# Fitting a minibinder to a carboxymuconolactone decarboxylase-like protein

A protein surface that mixes acidic and basic side chains with nonpolar patches poses a problem of matching. A binder must cover the nonpolar parts while repaying each polar group it buries for the water that group loses. The target here, a bacterial carboxymuconolactone decarboxylase-like domain-containing protein, presented such a surface to a 73-residue minibinder made of two helices and a tail.

Target sequence: MPRIELITEKSQIPEERHAEYDEIVGVLGRVGGPFGILMYSPGLAEMVCKTGAHVRLKSELTMVERELAVLSVCREKDAAYEWSSHVDVARKAGMREEAIDAMRSRGDVAKLEPDERDVITYTRQLLRNNRVEQDVFDALVQRHDVRWLVELTATIGQYQYIAAINNAFGMEARPDGEQLPVP

Starting binder: DEALRRKFKAFQLEVIQEKKGQIERLTAEYNDVVNSPANDKEEARFLKRKIKALKIAIGIVKESIKRGKSDAP

In silico complex, binder last:
Amino acid sequence: MPRIELITEKSQIPEERHAEYDEIVGVLGRVGGPFGILMYSPGLAEMVCKTGAHVRLKSELTMVERELAVLSVCREKDAAYEWSSHVDVARKAGMREEAIDAMRSRGDVAKLEPDERDVITYTRQLLRNNRVEQDVFDALVQRHDVRWLVELTATIGQYQYIAAINNAFGMEARPDGEQLPVP
Amino acid sequence: DEALRRKFKAFQLEVIQEKKGQIERLTAEYNDVVNSPANDKEEARFLKRKIKALKIAIGIVKESIKRGKSDAP
């Protein structure tokens, strides 16, 4: 159970903050998940929503590329809620089960396809070491470009942010979603 | 409520258009690669997978429009 009551309905907030609520619904279709926590600060929630919409929906990343980063962050940060929400999205986007398994288990990625392996390796190095090795950086920037890599990095940062919100406030995995083993 | 549904649909349609633009650009890159003397087959396969992923994403957004729901946040 979350440590606080979630704000998911417009009636839970003062009328003068309904504009921020409506803006989020216009982008995401509803106020849910981490936004039920963020909505305690409506101006912040709107800004996070718009940044998230850009990196998630309007960046140069394909959906599979995005979900590789997201699921890798979820595993590294033990973000059970976002894992439970994003595994199905990843499968619908065509992500291979081998990649999902490797992220879930913190397993070896050397035998994955290069476009899977390199995104997961980049994310792991950034999160575990706060630095990315030059050969990993070069492989991604040569395959793609600087804008794509900036957007990948911003996606990783966005989901670290979301993981912090959800974890700090005790957001539980969706019961109908895939459960992430957490130590 | 009706105004919010229209706003959300308009945003979803904008996302579809942006992905279609990406597909057009990547298709042009694909054609350049396969018609070049080098004919880099690994690059061609990479571009084709990326195009396929974008088409799947468009399909998912279109289905969401029909149901009035979005993907996970």

All structures and outcomes were computed rather than measured, with each effect judged by comparing predicted interfaces.

The binder's first helix lay along target residues D22 to G29 and L57 to E60. Its second helix crossed target T62, M63, A93 and R143, and its tail reached target P34, F35 and H86. Each candidate was made from, and compared with, the best design so far, called the baseline.

## 1. K7R

The edit K7R left predicted binding unchanged and was not kept. On the first helix, lysine had formed a salt bridge with target E23 and rested against G26. Arginine kept the bridge without the G26 contact, suggesting that either cation could serve.

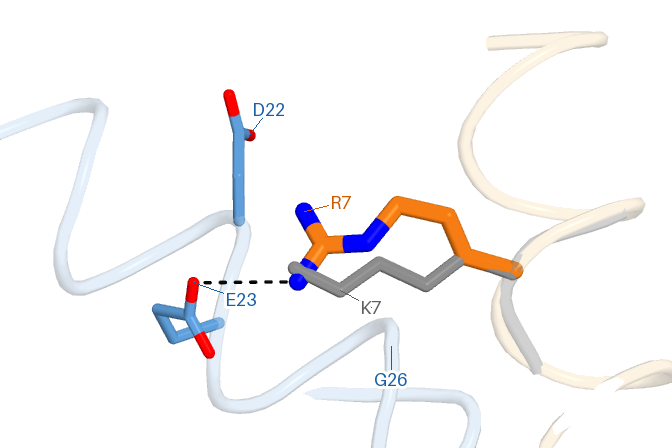
K7R beside target D22, E23 and G26, with the old side chain gray, the new one orange and target residues blue. In every panel, a dashed line is a polar contact in that particular model; the text counts only contacts that most of the models share.

## 2. E42T

E42T was predicted to be neutral, so the baseline stood. This second-helix glutamate had only grazed target R143, and threonine made no lasting contact. There was apparently little interaction to lose.

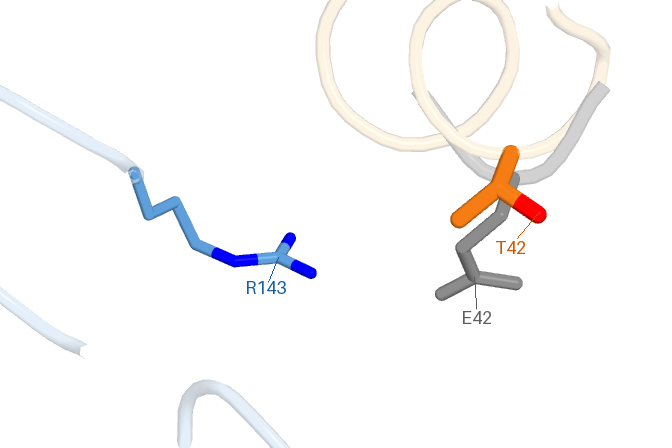
E42T shown with target R143.

## 3. F46L

With F46L, the candidate came out level in the prediction and was set aside. The second-helix phenylalanine had lain against target R143 and H144, whereas the smaller leucine reached only R143. Binder S70 also lost its hydrogen bond to the target L28 backbone. An aromatic ring seemed dispensable here.

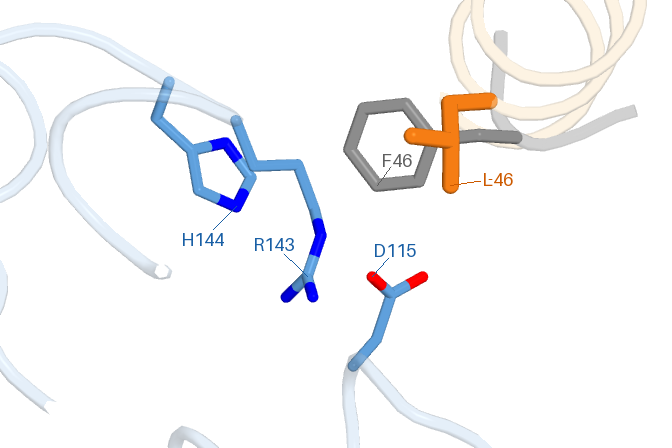
F46L near target D115, R143 and H144.

## 4. E43R

E43R greatly improved predicted binding and entered the baseline. Glutamate at this second-helix position had scarcely reached target R143, but arginine hydrogen-bonded to that residue's backbone. A guanidinium group on a long chain is well suited to reach a carbonyl oxygen, which may explain why a cation was favored beside another arginine.

Elsewhere, binder I60 gained contact with target A93, and binder K69 met target G29 while nearing the like-charged R30. Binder F11 left target L57, and binder S70 lost a hydrogen bond to target L28.

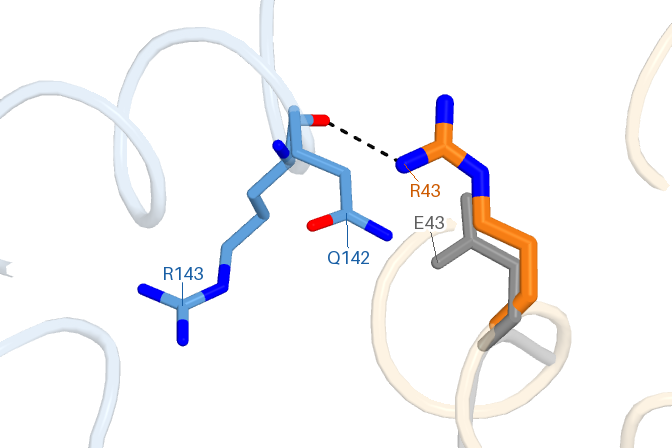
E43R alongside target Q142 and R143.

## 5. L4F, F46I, L54E and A72Q

Together, L4F, F46I, L54E and A72Q were predicted to be strongly deleterious, and all were dropped. F4 met target D22 and V25 as leucine had. I46 merely brushed target R143, where phenylalanine had covered D115, R143 and H144. E54 stayed against target T62 and added a hydrogen bond to the M63 backbone. In the tail, Q72 still hydrogen-bonded to target R56 but lost alanine's fit against S85 and H86.

Binder E18 also lost its salt bridge to target K58. Poorer packing may have outweighed the gains, but no single edit could be blamed.

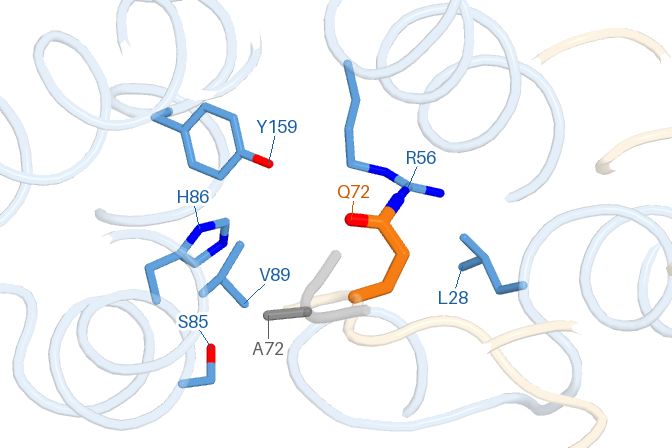
A72Q among target residues including R56, S85 and H86.

## 6. K7A, R43K, F46I and S70V

The candidate carrying K7A, R43K, F46I and S70V came out far behind in the prediction and was discarded. A7 could not pair with target E23, K43 lacked arginine's bond to the target R143 backbone, and I46 again made little contact. V70 kept serine's backbone pairing with target L28 but not its hydrogen bond to R56. With binder K50 also parting from target E65, the decline plausibly reflected polar losses on both helices.

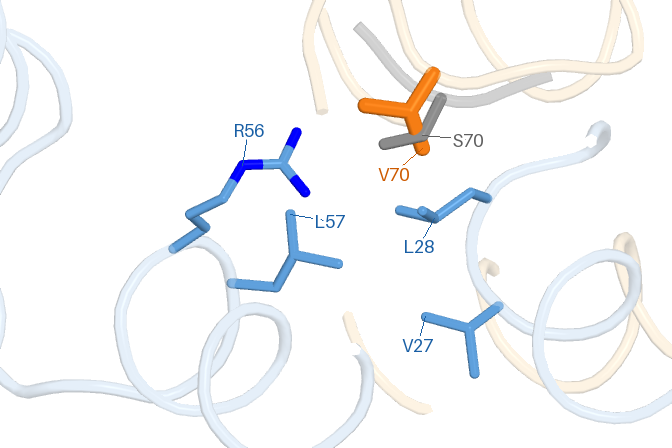
S70V with target V27, L28, R56 and L57.

## 7. F8Q, Q22Y, K50H and G68Q

Predicted binding was sharply reduced by F8Q, Q22Y, K50H and G68Q, and none was retained. F8 had spread its ring over target G26 to G29, a stretch that glutamine only skimmed. H50 traded lysine's salt bridge with target E65 for a hydrogen bond and lost the link to H144. Y22 made broader contacts than glutamine, reaching target K58 to E60 and R147, while Q68 found no steady partner. The whole binder also shifted, further obscuring individual effects.

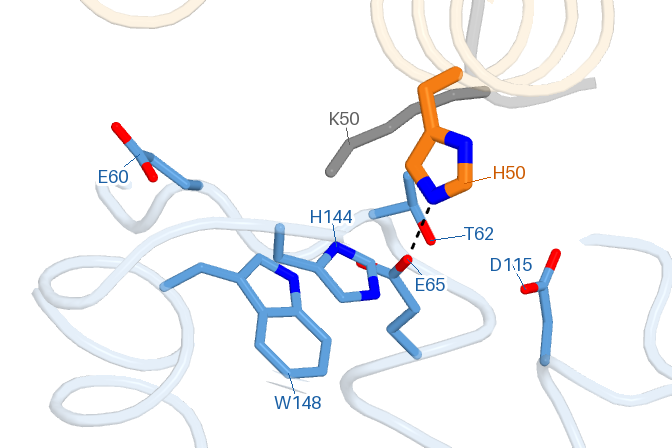
K50H amid target residues including T62, E65 and H144.

## 8. R25E

R25E was expected to hurt binding badly, so arginine stayed. On the first helix, R25 had only lightly touched target E60 in this baseline, and glutamate made no steady contact. Packing loosened between binder F11, V15 and F46 and target A53, K58 and D115, respectively. So faint a direct contact hardly explained the large drop, although repulsion from target E60 could have acted at a distance.

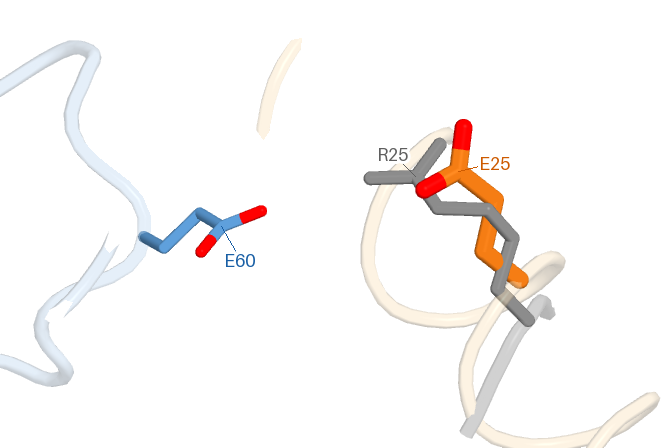
R25E shown with target E60.

## 9. A57D

A57D came out far ahead in the prediction and joined E43R in the baseline. Alanine on the second helix had simply rested against target M63. Aspartate preserved that contact and added a hydrogen bond to the M63 backbone. Because M63 begins a target helix, where amide NH groups lack their usual partners, a short carboxylate was probably a good complement.

The first helix adjusted too. Binder F8 gained a backbone hydrogen bond with target G26, while binder K19 lost its bond to target L57.

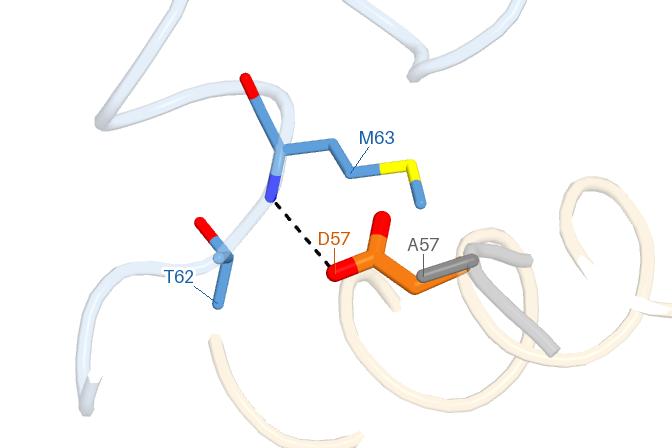
A57D next to target T62 and M63.

## 10. Q12N

Q12N made no appreciable difference to predicted binding and was not adopted. Glutamine on the first helix had brushed target V27 and L57, and the shorter asparagine brushed only L57. Neither amide appeared to contribute much.

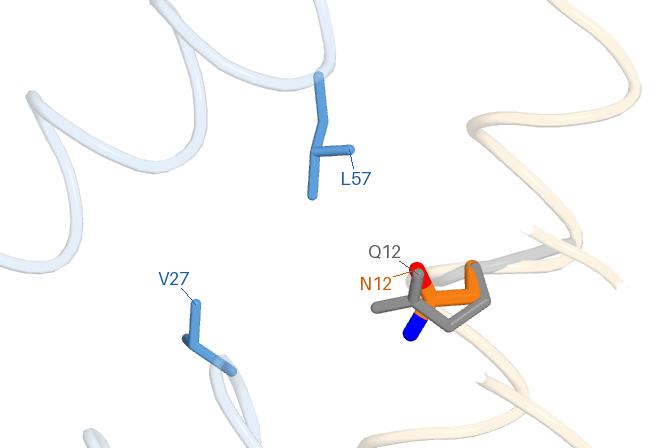
Q12N near target V27 and L57.

## 11. Q22M, K69P, S70V and P73V

The combination of Q22M, K69P, S70V and P73V was predicted to be neutral, leaving the baseline in place. M22 replaced a hydrogen bond to the target E60 backbone with packing. P69 stayed on target G29 and removed a positive charge near R30. V70 let go of target L28, while V73 picked up L28 in addition to proline's contacts. Binder D71 gained salt bridges to target R56 and R66 but approached the acidic E67. Gains and losses may have cancelled.

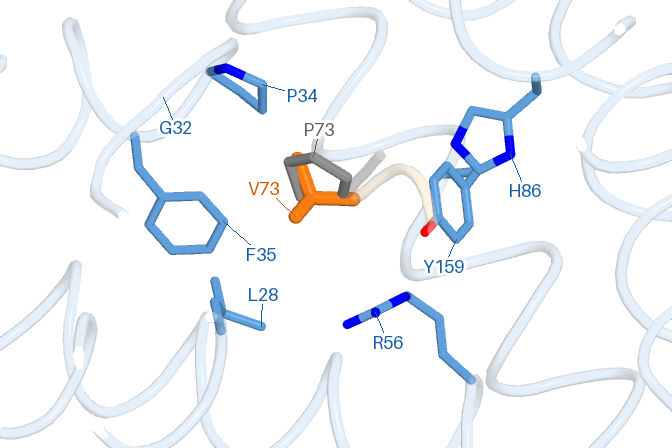
P73V among target residues including L28, P34, F35 and H86.

## 12. S70V

On its own, S70V left predicted binding unchanged, and serine remained. Both residues lay against target L28 and paired with it backbone to backbone, which needs no hydroxyl. This suggested that the other edits drove the decline of candidate 6, although the baseline had since changed.

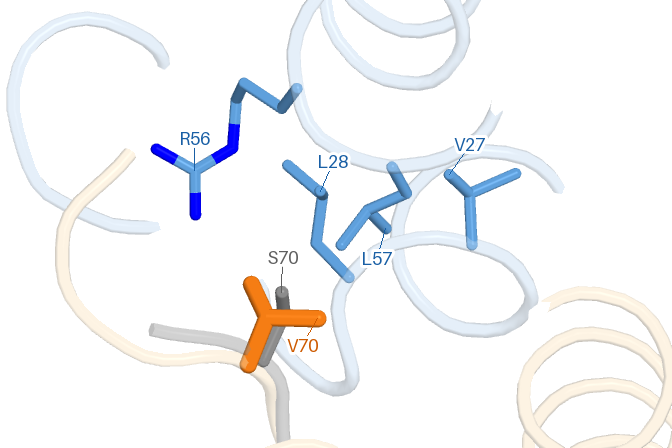
S70V beside target V27, L28, R56 and L57.

## 13. R49K

R49K was expected neither to help nor to hurt, and the baseline held. Lysine preserved the second helix's salt bridge to target D115 but gave up arginine's contact with E113. Binder F8 also lost its backbone bond to target G26. Either cation seemed an adequate partner for the target aspartate.

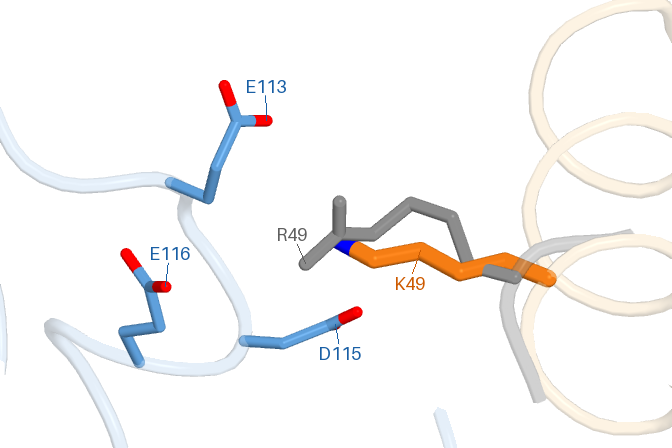
R49K with target E113, D115 and E116.

## 14. F11Y, E18I, R49K and S64F

F11Y, E18I, R49K and S64F together improved predicted binding, and all were carried forward. Y11 kept phenylalanine's contacts with target A53 and K58 while exchanging L57 for V27. I18 lay against target K58 without glutamate's salt bridge. On the second helix, F64 reached target M63, whereas serine had lacked a steady partner. K49 still paired with target D115, and binder Q12 and Q22 gained hydrogen bonds to the backbones of target V27 and S59, respectively.

Greater nonpolar coverage was a plausible cause, since methionine and the hydrocarbon stem of lysine both offer packing surfaces. R49K alone had been neutral, but the other edits were never separated.

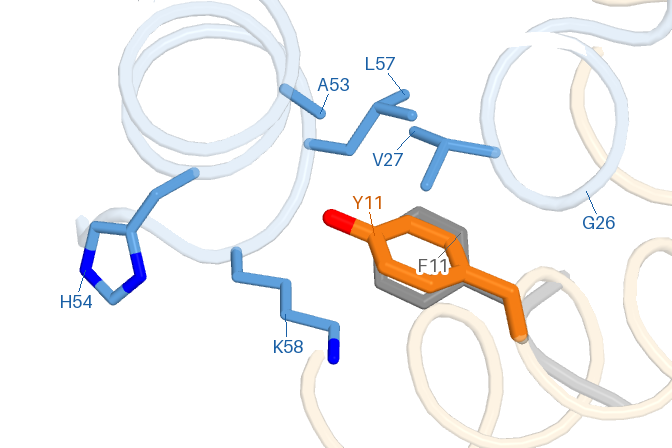
F11Y amid target residues including V27, A53, L57 and K58.

## 15. V15L, K19L, F46W and D57V

The set V15L, K19L, F46W and D57V was predicted to be severely deleterious and was rejected. In the baseline, V15 had fitted against target L57 and K58, and F46 against target R143 and H144, while binder K19 made only glancing contacts. The candidate could not be placed reliably on the target, so its contacts were unknown. Valine cannot reproduce the D57 hydrogen bond to target M63, but crowding by L15 or W46 could also have contributed.

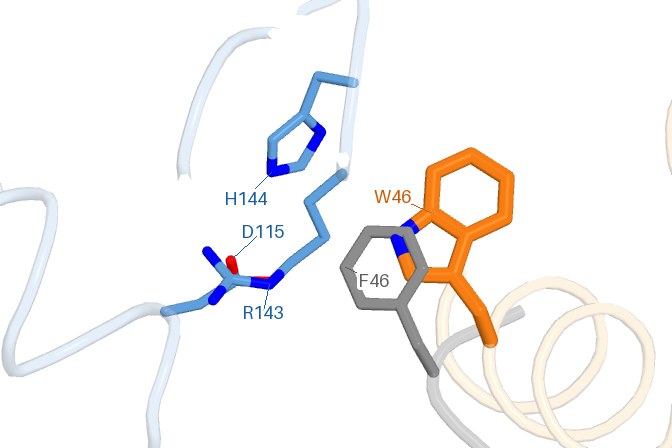
F46W shown with target D115, R143 and H144.

## 16. Q22H

Q22H came out even in the prediction and was not kept. Histidine preserved glutamine's hydrogen bond from the first helix to the target S59 backbone and added contact with E60. The extra contact brought no evident advantage.

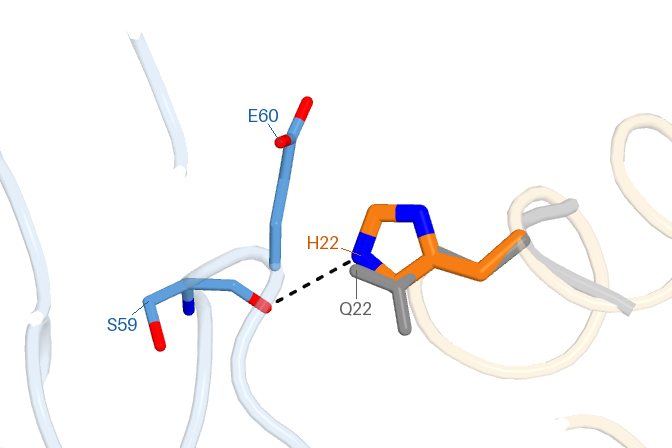
Q22H alongside target S59 and E60.

## 17. V61I

Predicted binding was unchanged by V61I, so valine stayed. The extra carbon turned a marginal second-helix contact with target M63 into steady packing. Meanwhile, binder S70 gained a hydrogen bond to the target L28 backbone but lost its packing there and its bond to target R56, possibly offsetting any benefit.

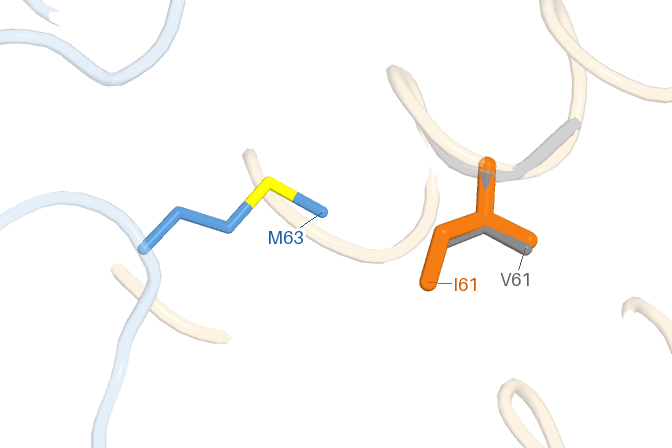
V61I next to target M63.

## 18. P73D

P73D was predicted to be neutral and was not adopted. Like proline, the terminal aspartate lay against target P34 and F35 and bonded through its backbone to Y159, although the bond to H86 disappeared. The tolerance of aspartate here, and of valine in candidate 11, suggested a permissive position.

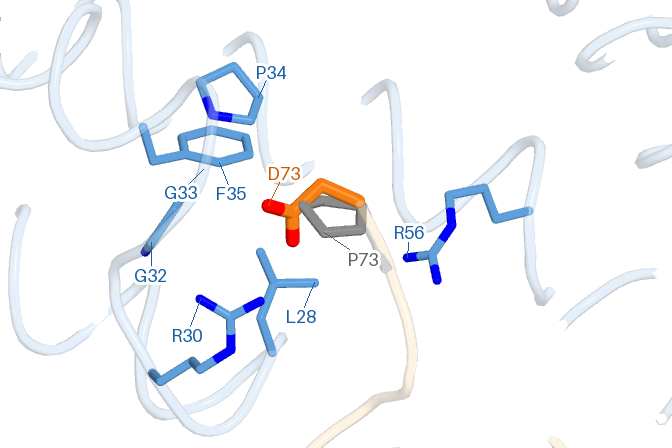
P73D among target residues including R30, P34, F35 and R56.

## What the predictions favor

The best design was candidate 14, which carried F11Y, E18I, E43R, R49K, A57D and S64F and came out far ahead of the start in the prediction.

Final binder: DEALRRKFKAYQLEVIQIKKGQIERLTAEYNDVVNSPANDKERARFLKKKIKALKIDIGIVKEFIKRGKSDAP

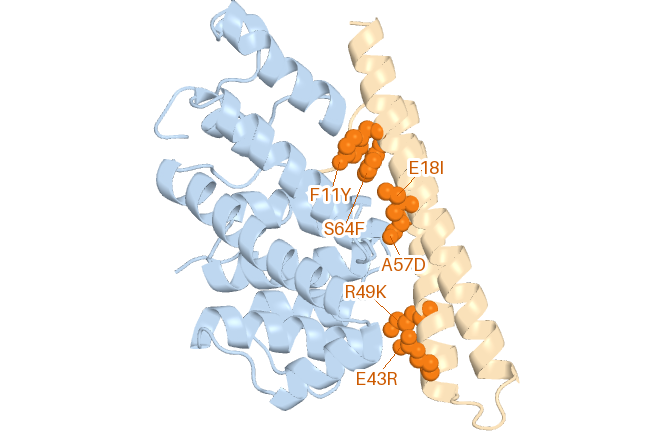
The final complex, with the target pale blue, the binder pale orange and side chains that differ from the start as orange spheres.

Above all, the predictions favored side chains that hydrogen-bond to the target's backbone: arginine at binder position 43 for target R143, and aspartate at binder position 57 for target M63. Each brought a large predicted gain alone.

Around them, the favored design covered target G26 to G29 with F8, target K58 with Y11, V15 and I18, and target M63 with I60 and F64, although these contributions were not isolated. It also set cations at binder positions 7, 25, 49 and 50 opposite target E23, E60, D115 and E65, respectively. In the binder, lysine or arginine served at 7 and 49, phenylalanine or leucine served at 46, and positions 12, 22, 42, 61, 70 and 73 tolerated the single edits tried.

The clearest thing to avoid was an acid at binder position 25. Combined edits also cautioned, less certainly, against removing the binder's F8 ring, K7 or K50 charge, or R43 or D57 hydrogen bond, and against isoleucine at 46.